User: The target is a DUF4325 domain-containing protein from Flavobacterium.

Target sequence: MKTQTKILLSSIVSNTETNSEGVKLFCVITKAIRNEESILLEIDSNMTLSSSFLNSSLGEVIDNYNLGILKTYLKVQTTKTQFERINTYLNKYNNAYHS

Starting nanobody, numbered sequentially: QVQLVESGGGSVQAGGSLRLSCAASGSIDSLQYFGWFRQAPGKEREGVAALIRAAERTYYANSVKGRFTVSLDNAKNTVYLQMNSLKPEDTALYYCAAALVSGRRWDRPVPDAYWGQGTQVTVSA

Here is the predicted structure of the unmutated complex.
Amino acid sequence: MKTQTKILLSSIVSNTETNSEGVKLFCVITKAIRNEESILLEIDSNMTLSSSFLNSSLGEVIDNYNLGILKTYLKVQTTKTQFERINTYLNKYNNAYHS
Amino acid sequence: QVQLVESGGGSVQAGGSLRLSCAASGSIDSLQYFGWFRQAPGKEREGVAALIRAAERTYYANSVKGRFTVSLDNAKNTVYLQMNSLKPEDTALYYCAAALVSGRRWDRPVPDAYWGQGTQVTVSA
Repeated sequence: MKTQTKILLSSIVSNTETNSEGVKLFCVITKAIRNEESILLEIDSNMTLSSSFLNSSLGEVIDNYNLGILKTYLKVQTTKTQFERINTYLNKYNNAYHS
Repeated sequence: QVQLVESGGGSVQAGGSLRLSCAASGSIDSLQYFGWFRQAPGKEREGVAALIRAAERTYYANSVKGRFTVSLDNAKNTVYLQMNSLKPEDTALYYCAAALVSGRRWDRPVPDAYWGQGTQVTVSA
């Protein structure tokens, strides 16, 4: 039976605007990958995820692993609009890497 | 503010070994990318090896796989490049680079990466 650890993004980072803060999330995700543990990341509706933040967090995971591994170990709980924006980002980032 | 100082370069005969060091100081706690690059006279700078701290992943150029090993001593904030079975073709000025992230390619550091001044490695036949 696989358990999923719920983590609040606000408990990991002070803001979602800089690549320095994005690296904190990158480290949490890589720890989950190394431990073979899935995480459910809750993102507050009032958080705006900048390109710099996403690149140094989710983008960095894709760069050092791949999109499939990212999706295996990271699930996101947020608003529908935010979720769609994240998915659009991931697809665009992954396509630029592979094209 | 990050400073990188390379050391350990020198002259060695083919088949020999050298260990390069890159001591990092300043605001380095968040940096995830550490890379080694080299540039021979008349050639473009090329990536040799890199290490991603949190991921514990390493990358190597095909020309050095099996001969070179990159490692990090977190207590000393020092990145090492152990170079074994050296060849004359390894002769170059070796640079250390550090950055928050690896970017799209481990062998092409982000534009805001920090760089050391370099240490010369000369391998004679």

Reply: All structures and binding outcomes here are computed predictions, not measurements.

User: Does V101L make the binder–target association less stable?

Reply: Yes, the predicted association becomes less stable. In the binder's CDR3, Val101 rests against target Ser56 and Glu60. Leucine keeps both and reaches target Asn19, but binder Arg104 loses its hydrogen bond to the backbone of target Tyr93, perhaps because the loop shifts. The starting design remains the current lead.

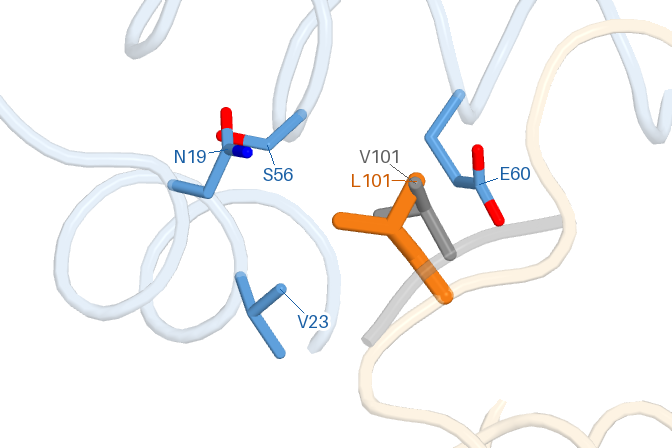
V101L near target Asn19, Ser56 and Glu60, with the old side chain gray, the new one orange and target residues blue. These views use one predicted model apiece and draw its polar contacts as dashes; the discussion ignores those that don't recur across predictions.

User: Is S102L+R104S something I'd regret ordering, binding-wise?

Reply: Probably; predicted binding gets much worse. In the current lead's CDR3, Ser102 hydrogen-bonds to target Glu60 and Asn64, while Arg104 forms a salt bridge with target Asp63, hydrogen-bonds to Tyr93 and lies against Tyr93 and Tyr97. The mutant cannot be placed reliably on the target. Losing that polar network is a plausible cause, though the mutations' effects can't be separated.

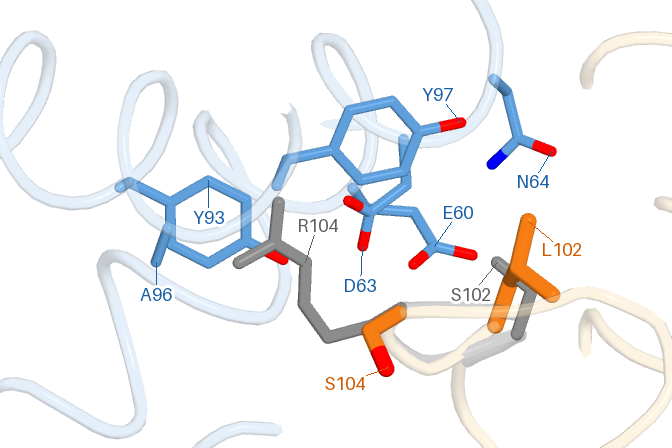
S102L+R104S laid onto the earlier design's pose, near target Glu60, Asp63, Asn64, Tyr93 and Tyr97.

User: So if I introduce E56Y+S102H, does binding go down?

Reply: Yes, predicted binding drops. In CDR2, Tyr56 leans on target Arg34 as Glu56 does, but has no negative charge to complement it. Binder His102 keeps the hydrogen bonds to target Glu60 and trades the one to Asn64 for contact with Asp63. Either change could be responsible.

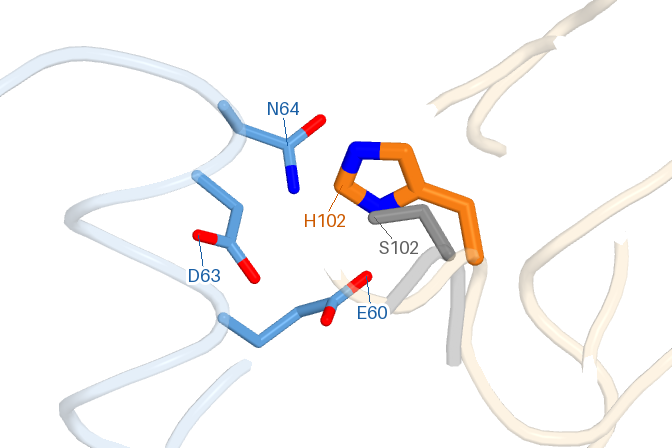
S102H beside target Glu60, Asp63 and Asn64.

User: Does V101I+S102A make the association less stable?

Reply: Yes, the modelled association is less stable. Binder Ile101 touches target Ser56 and Glu60, just as valine does. Ala102 keeps its backbone hydrogen bond to target Glu60 but lacks the hydroxyl that bonds to Glu60 and Asn64. That loss may outweigh a new contact between binder Ala55 and target Asn64, although isoleucine could also contribute.

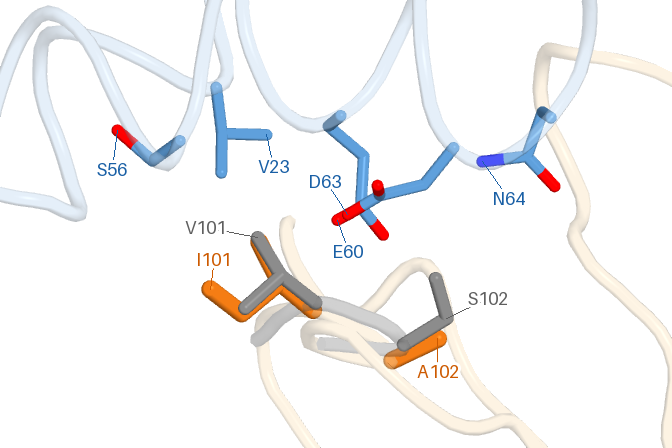
V101I+S102A near target Ser56, Glu60 and Asn64.

User: Would I regret ordering I52L?

Reply: Probably; computed binding gets worse. Ile52 in CDR2 sits against target Phe26 and Asn64, and leucine retains only Asn64. Nearby contacts rearrange: despite some gains, binder Gln32, Ala55 and Arg57 lose their packing against target Phe26, Tyr65 and Asn64, respectively. Isoleucine's branching close to the backbone seems to fit this patch better.

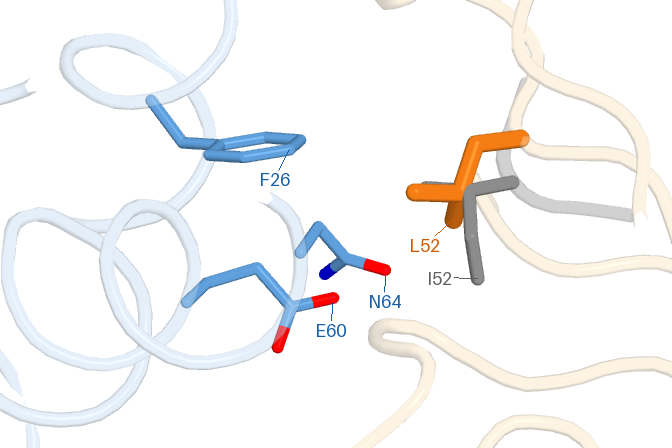
I52L with target Phe26, Glu60 and Asn64.

User: If I introduce Q32S+L100H, does binding go down?

Reply: Yes, it is predicted to drop sharply. Gln32 in CDR1 lies against target Val23 and Phe26, which the shorter serine only grazes. In CDR3, His100 keeps leucine's contacts with target Asn19 and Val23, but puts a polar ring beside the valine. Either may cover this hydrophobic patch less well, and new contacts with target Ser20 and Thr30 apparently don't compensate.

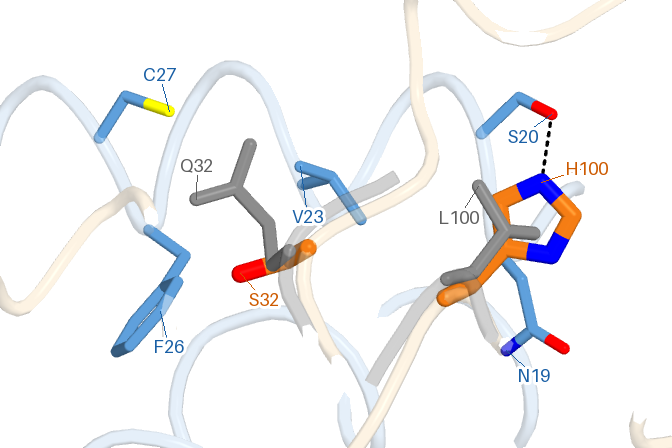
Q32S+L100H near target Asn19, Val23 and Phe26.

User: Does Y59H+L100G destabilize the association?

Reply: Yes, the predicted association is far less stable, with no dependable binding arrangement. In the current lead, Tyr59 in CDR2 hydrogen-bonds to target Asn64, and Leu100 covers target Asn19 and Val23. Histidine may fall short of that bond, while glycine removes a side chain and may loosen CDR3.

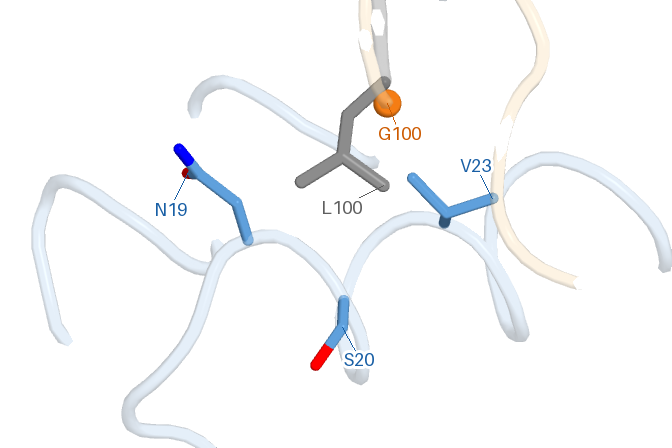
L100G beside target Asn19, Ser20 and Val23.

User: Is A54S something I'd regret ordering?

Reply: No, it improves predicted binding. Ala54 in CDR2 touches target Phe26 and Cys27, and its backbone hydrogen-bonds to target Arg34. Serine gives up Phe26, keeps the rest and adds a hydrogen bond to target Thr30. The gain likely comes from reaching a polar partner with little added bulk. This mutant becomes the current lead.

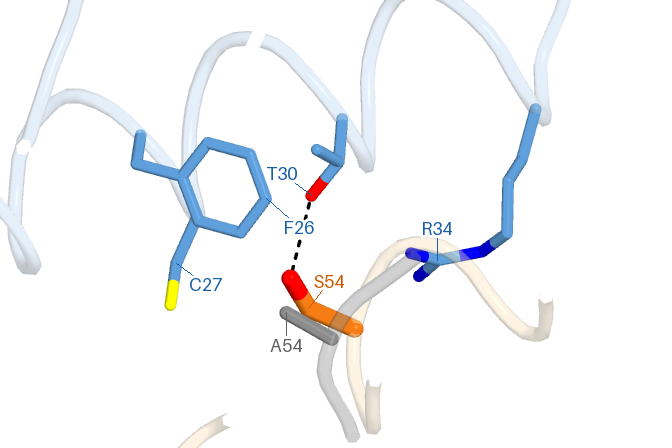
A54S among target Phe26, Cys27, Thr30 and Arg34.

User: So if I add A55V+Y59F, does binding go down?

Reply: Yes, modelled binding falls steeply. Binder Val55 touches target Phe26, Thr30 and Asn64 as well as Tyr65, but loses alanine's backbone hydrogen bond to Tyr65. Binder Phe59, lacking the hydroxyl that bonds to target Asn64, makes no lasting contact. Binder Ile52, Arg57 and Arg104 also lose interactions. Crowding by valine, the missing hydroxyl or both may explain it.

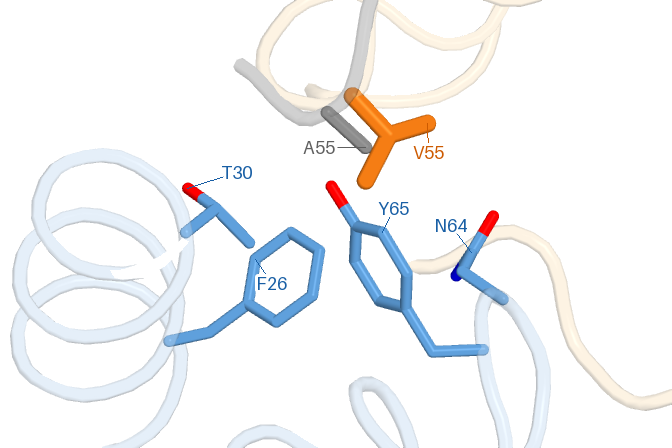
A55V among target Phe26, Thr30, Asn64 and Tyr65.

User: Does S54F+R104Y make the association less stable?

Reply: Yes, much less stable in the prediction, which yields no trustworthy placement of the binder. Phenylalanine is bulky and cannot make Ser54's hydrogen bond to target Thr30, and tyrosine cannot replace Arg104's salt bridge to target Asp63. Either might disrupt the interface.

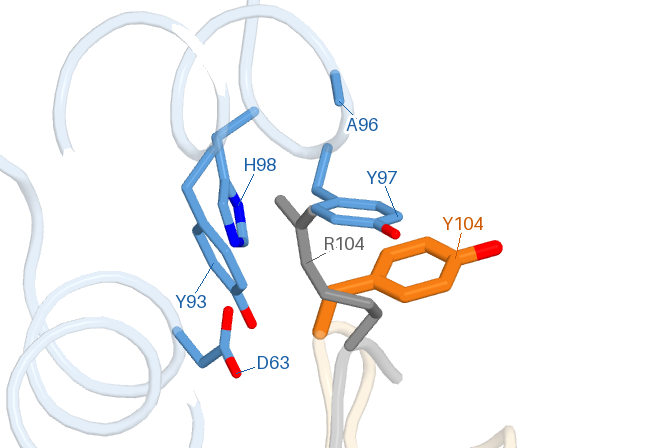
R104Y near target Asp63, Tyr93 and Tyr97.

User: Binding-wise, would I regret ordering S30P?

Reply: Not really; predicted binding is about the same. Serine and proline at this CDR1 position both just brush target Val23, so there seems to be little to gain or lose. The mutation isn't carried forward.

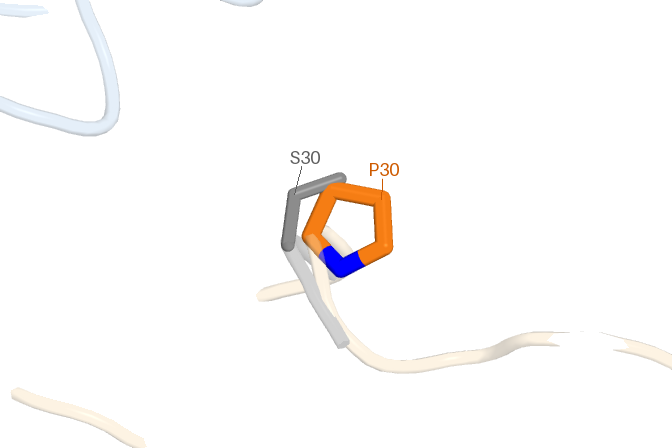
S30P, with no target residue close enough to be drawn.

User: If I introduce Q32W+E56W, does binding go down?

Reply: Yes, computed binding drops greatly, and how the mutant would sit is uncertain. The current lead has Gln32 against target Val23 and Phe26, and Glu56 in a salt bridge with target Arg34. Tryptophan removes that charge pairing and may be too bulky at either site.

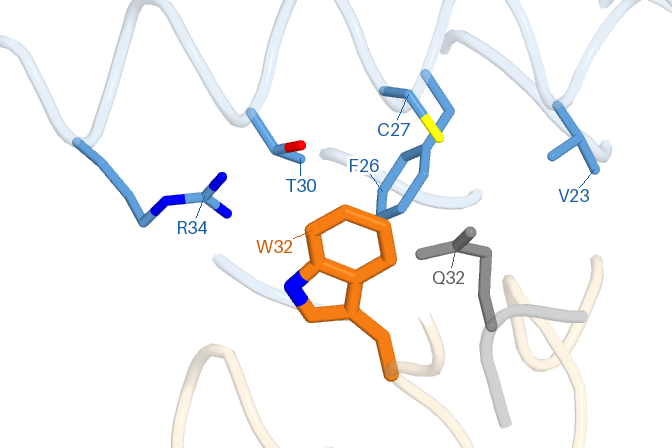
Q32W near target Val23, Phe26 and Cys27.

User: Does Y33F+R57K make the association less stable?

Reply: No, the predicted association becomes more stable. Position 33 in CDR1 has no persistent target contact before or after. In CDR2, Lys57 does what arginine does, hydrogen-bonding to the backbone of target Asn64 and resting on Asn64 and Tyr65. Binder Ser54 picks up contact with target Phe26, but the contacts don't clearly explain the gain. Both mutations join A54S in the current lead.

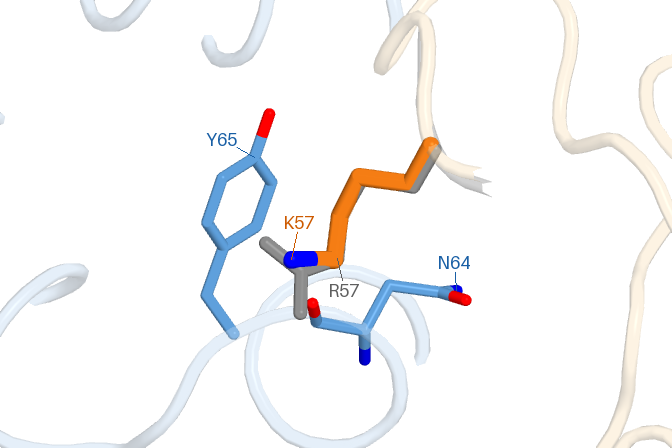
R57K beside target Asn64 and Tyr65.

User: Is S54L+A55V an order I'd regret?

Reply: Probably; binding is expected to get much worse. Binder Leu54 reaches target Lys31 but loses the Phe26 contact and the hydrogen bond to Thr30. Val55 again forfeits the backbone bond to target Tyr65, and binder Gln32, Ile52 and Lys57 each lose some packing. This suggests that the larger pair pushes neighboring residues out of place.

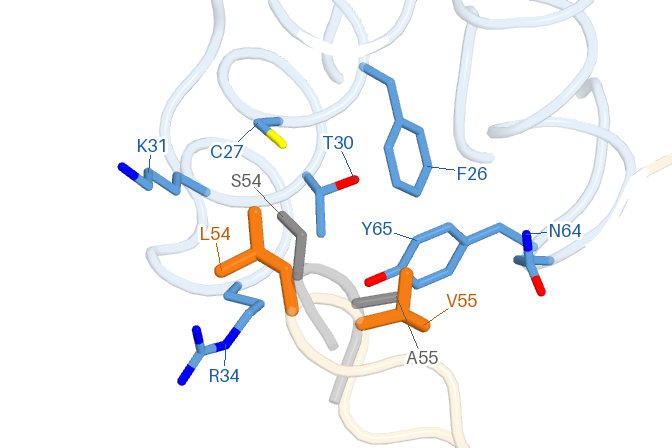
S54L+A55V near target Phe26, Thr30, Lys31 and Tyr65.

User: So if I introduce V101K+S102R, does binding go down?

Reply: No, predicted binding goes up. Binder Lys101 keeps valine's contacts with target Ser56 and Glu60. Arg102 retains the backbone bond to target Glu60, and replaces serine's side-chain bonds with packing against target Asp63 and a hydrogen bond to its backbone. Extra positive charge near these acidic residues plausibly helps, even though binder Ala55 loses its bond to target Tyr65. Neither mutation can be credited alone, and both enter the current lead.

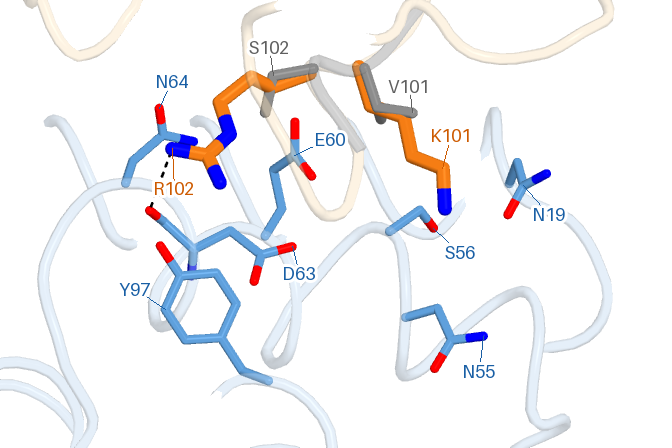
V101K+S102R near target Ser56, Glu60, Asp63 and Asn64.

User: Does S54N+R104H make the association less stable?

Reply: Yes, the modelled association is far less stable. Binder Asn54 preserves serine's contacts and adds a hydrogen bond to the backbone of target Cys27. His104 still touches target Tyr93 and Tyr97 and bonds to the Tyr93 side chain, but loses the Asp63 salt bridge and the bond to Tyr93's backbone. Those losses are a likely cause, though an effect of asparagine can't be excluded.

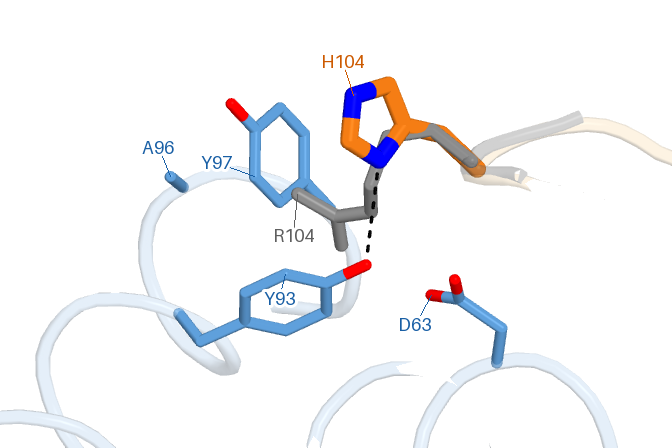
R104H beside target Asp63, Tyr93 and Tyr97.

User: Which design comes out best overall?

Reply: The current lead, Y33F+A54S+R57K+V101K+S102R, is predicted to bind far better than the starting nanobody, with a confidently modelled interface.

Its sequence: QVQLVESGGGSVQAGGSLRLSCAASGSIDSLQFFGWFRQAPGKEREGVAALIRSAEKTYYANSVKGRFTVSLDNAKNTVYLQMNSLKPEDTALYYCAAALKRGRRWDRPVPDAYWGQGTQVTVSA

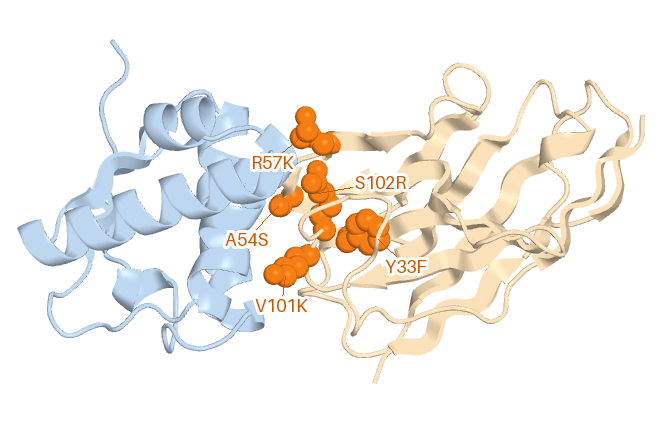
The whole final complex, with the target pale blue, the binder pale orange and side chains that differ from the start as orange spheres.

User: What does this target want from a binder?

Reply: The predictions favor a positively charged CDR3 facing target Glu60 and Asp63: Lys101 with Arg102, plus Arg104, which spans target Asp63, Tyr93 and Tyr97. Every mutant replacing Arg104 fares far worse, though each carries another mutation too.

Over target Val23 and Phe26, they favor keeping binder Gln32 for its reach, and Ile52 and Leu100 for their aliphatic packing. In CDR2, they prefer small residues at 54 and 55, with the Ser54 hydroxyl reaching target Thr30. The favored design also pairs acidic Glu56 with target Arg34, and offers hydrogen bonds from Lys57 and Tyr59 to target Asn64.

They argue against leucine at binder positions 52 or 101. Less certainly, since the evidence comes from paired mutations, they discourage larger hydrophobic residues at 54 and 55, aromatics at 32 and 56, and trimming the side chains at 32 or 100. Touching more target residues does not by itself improve predicted binding, particularly when existing hydrogen bonds are lost in exchange.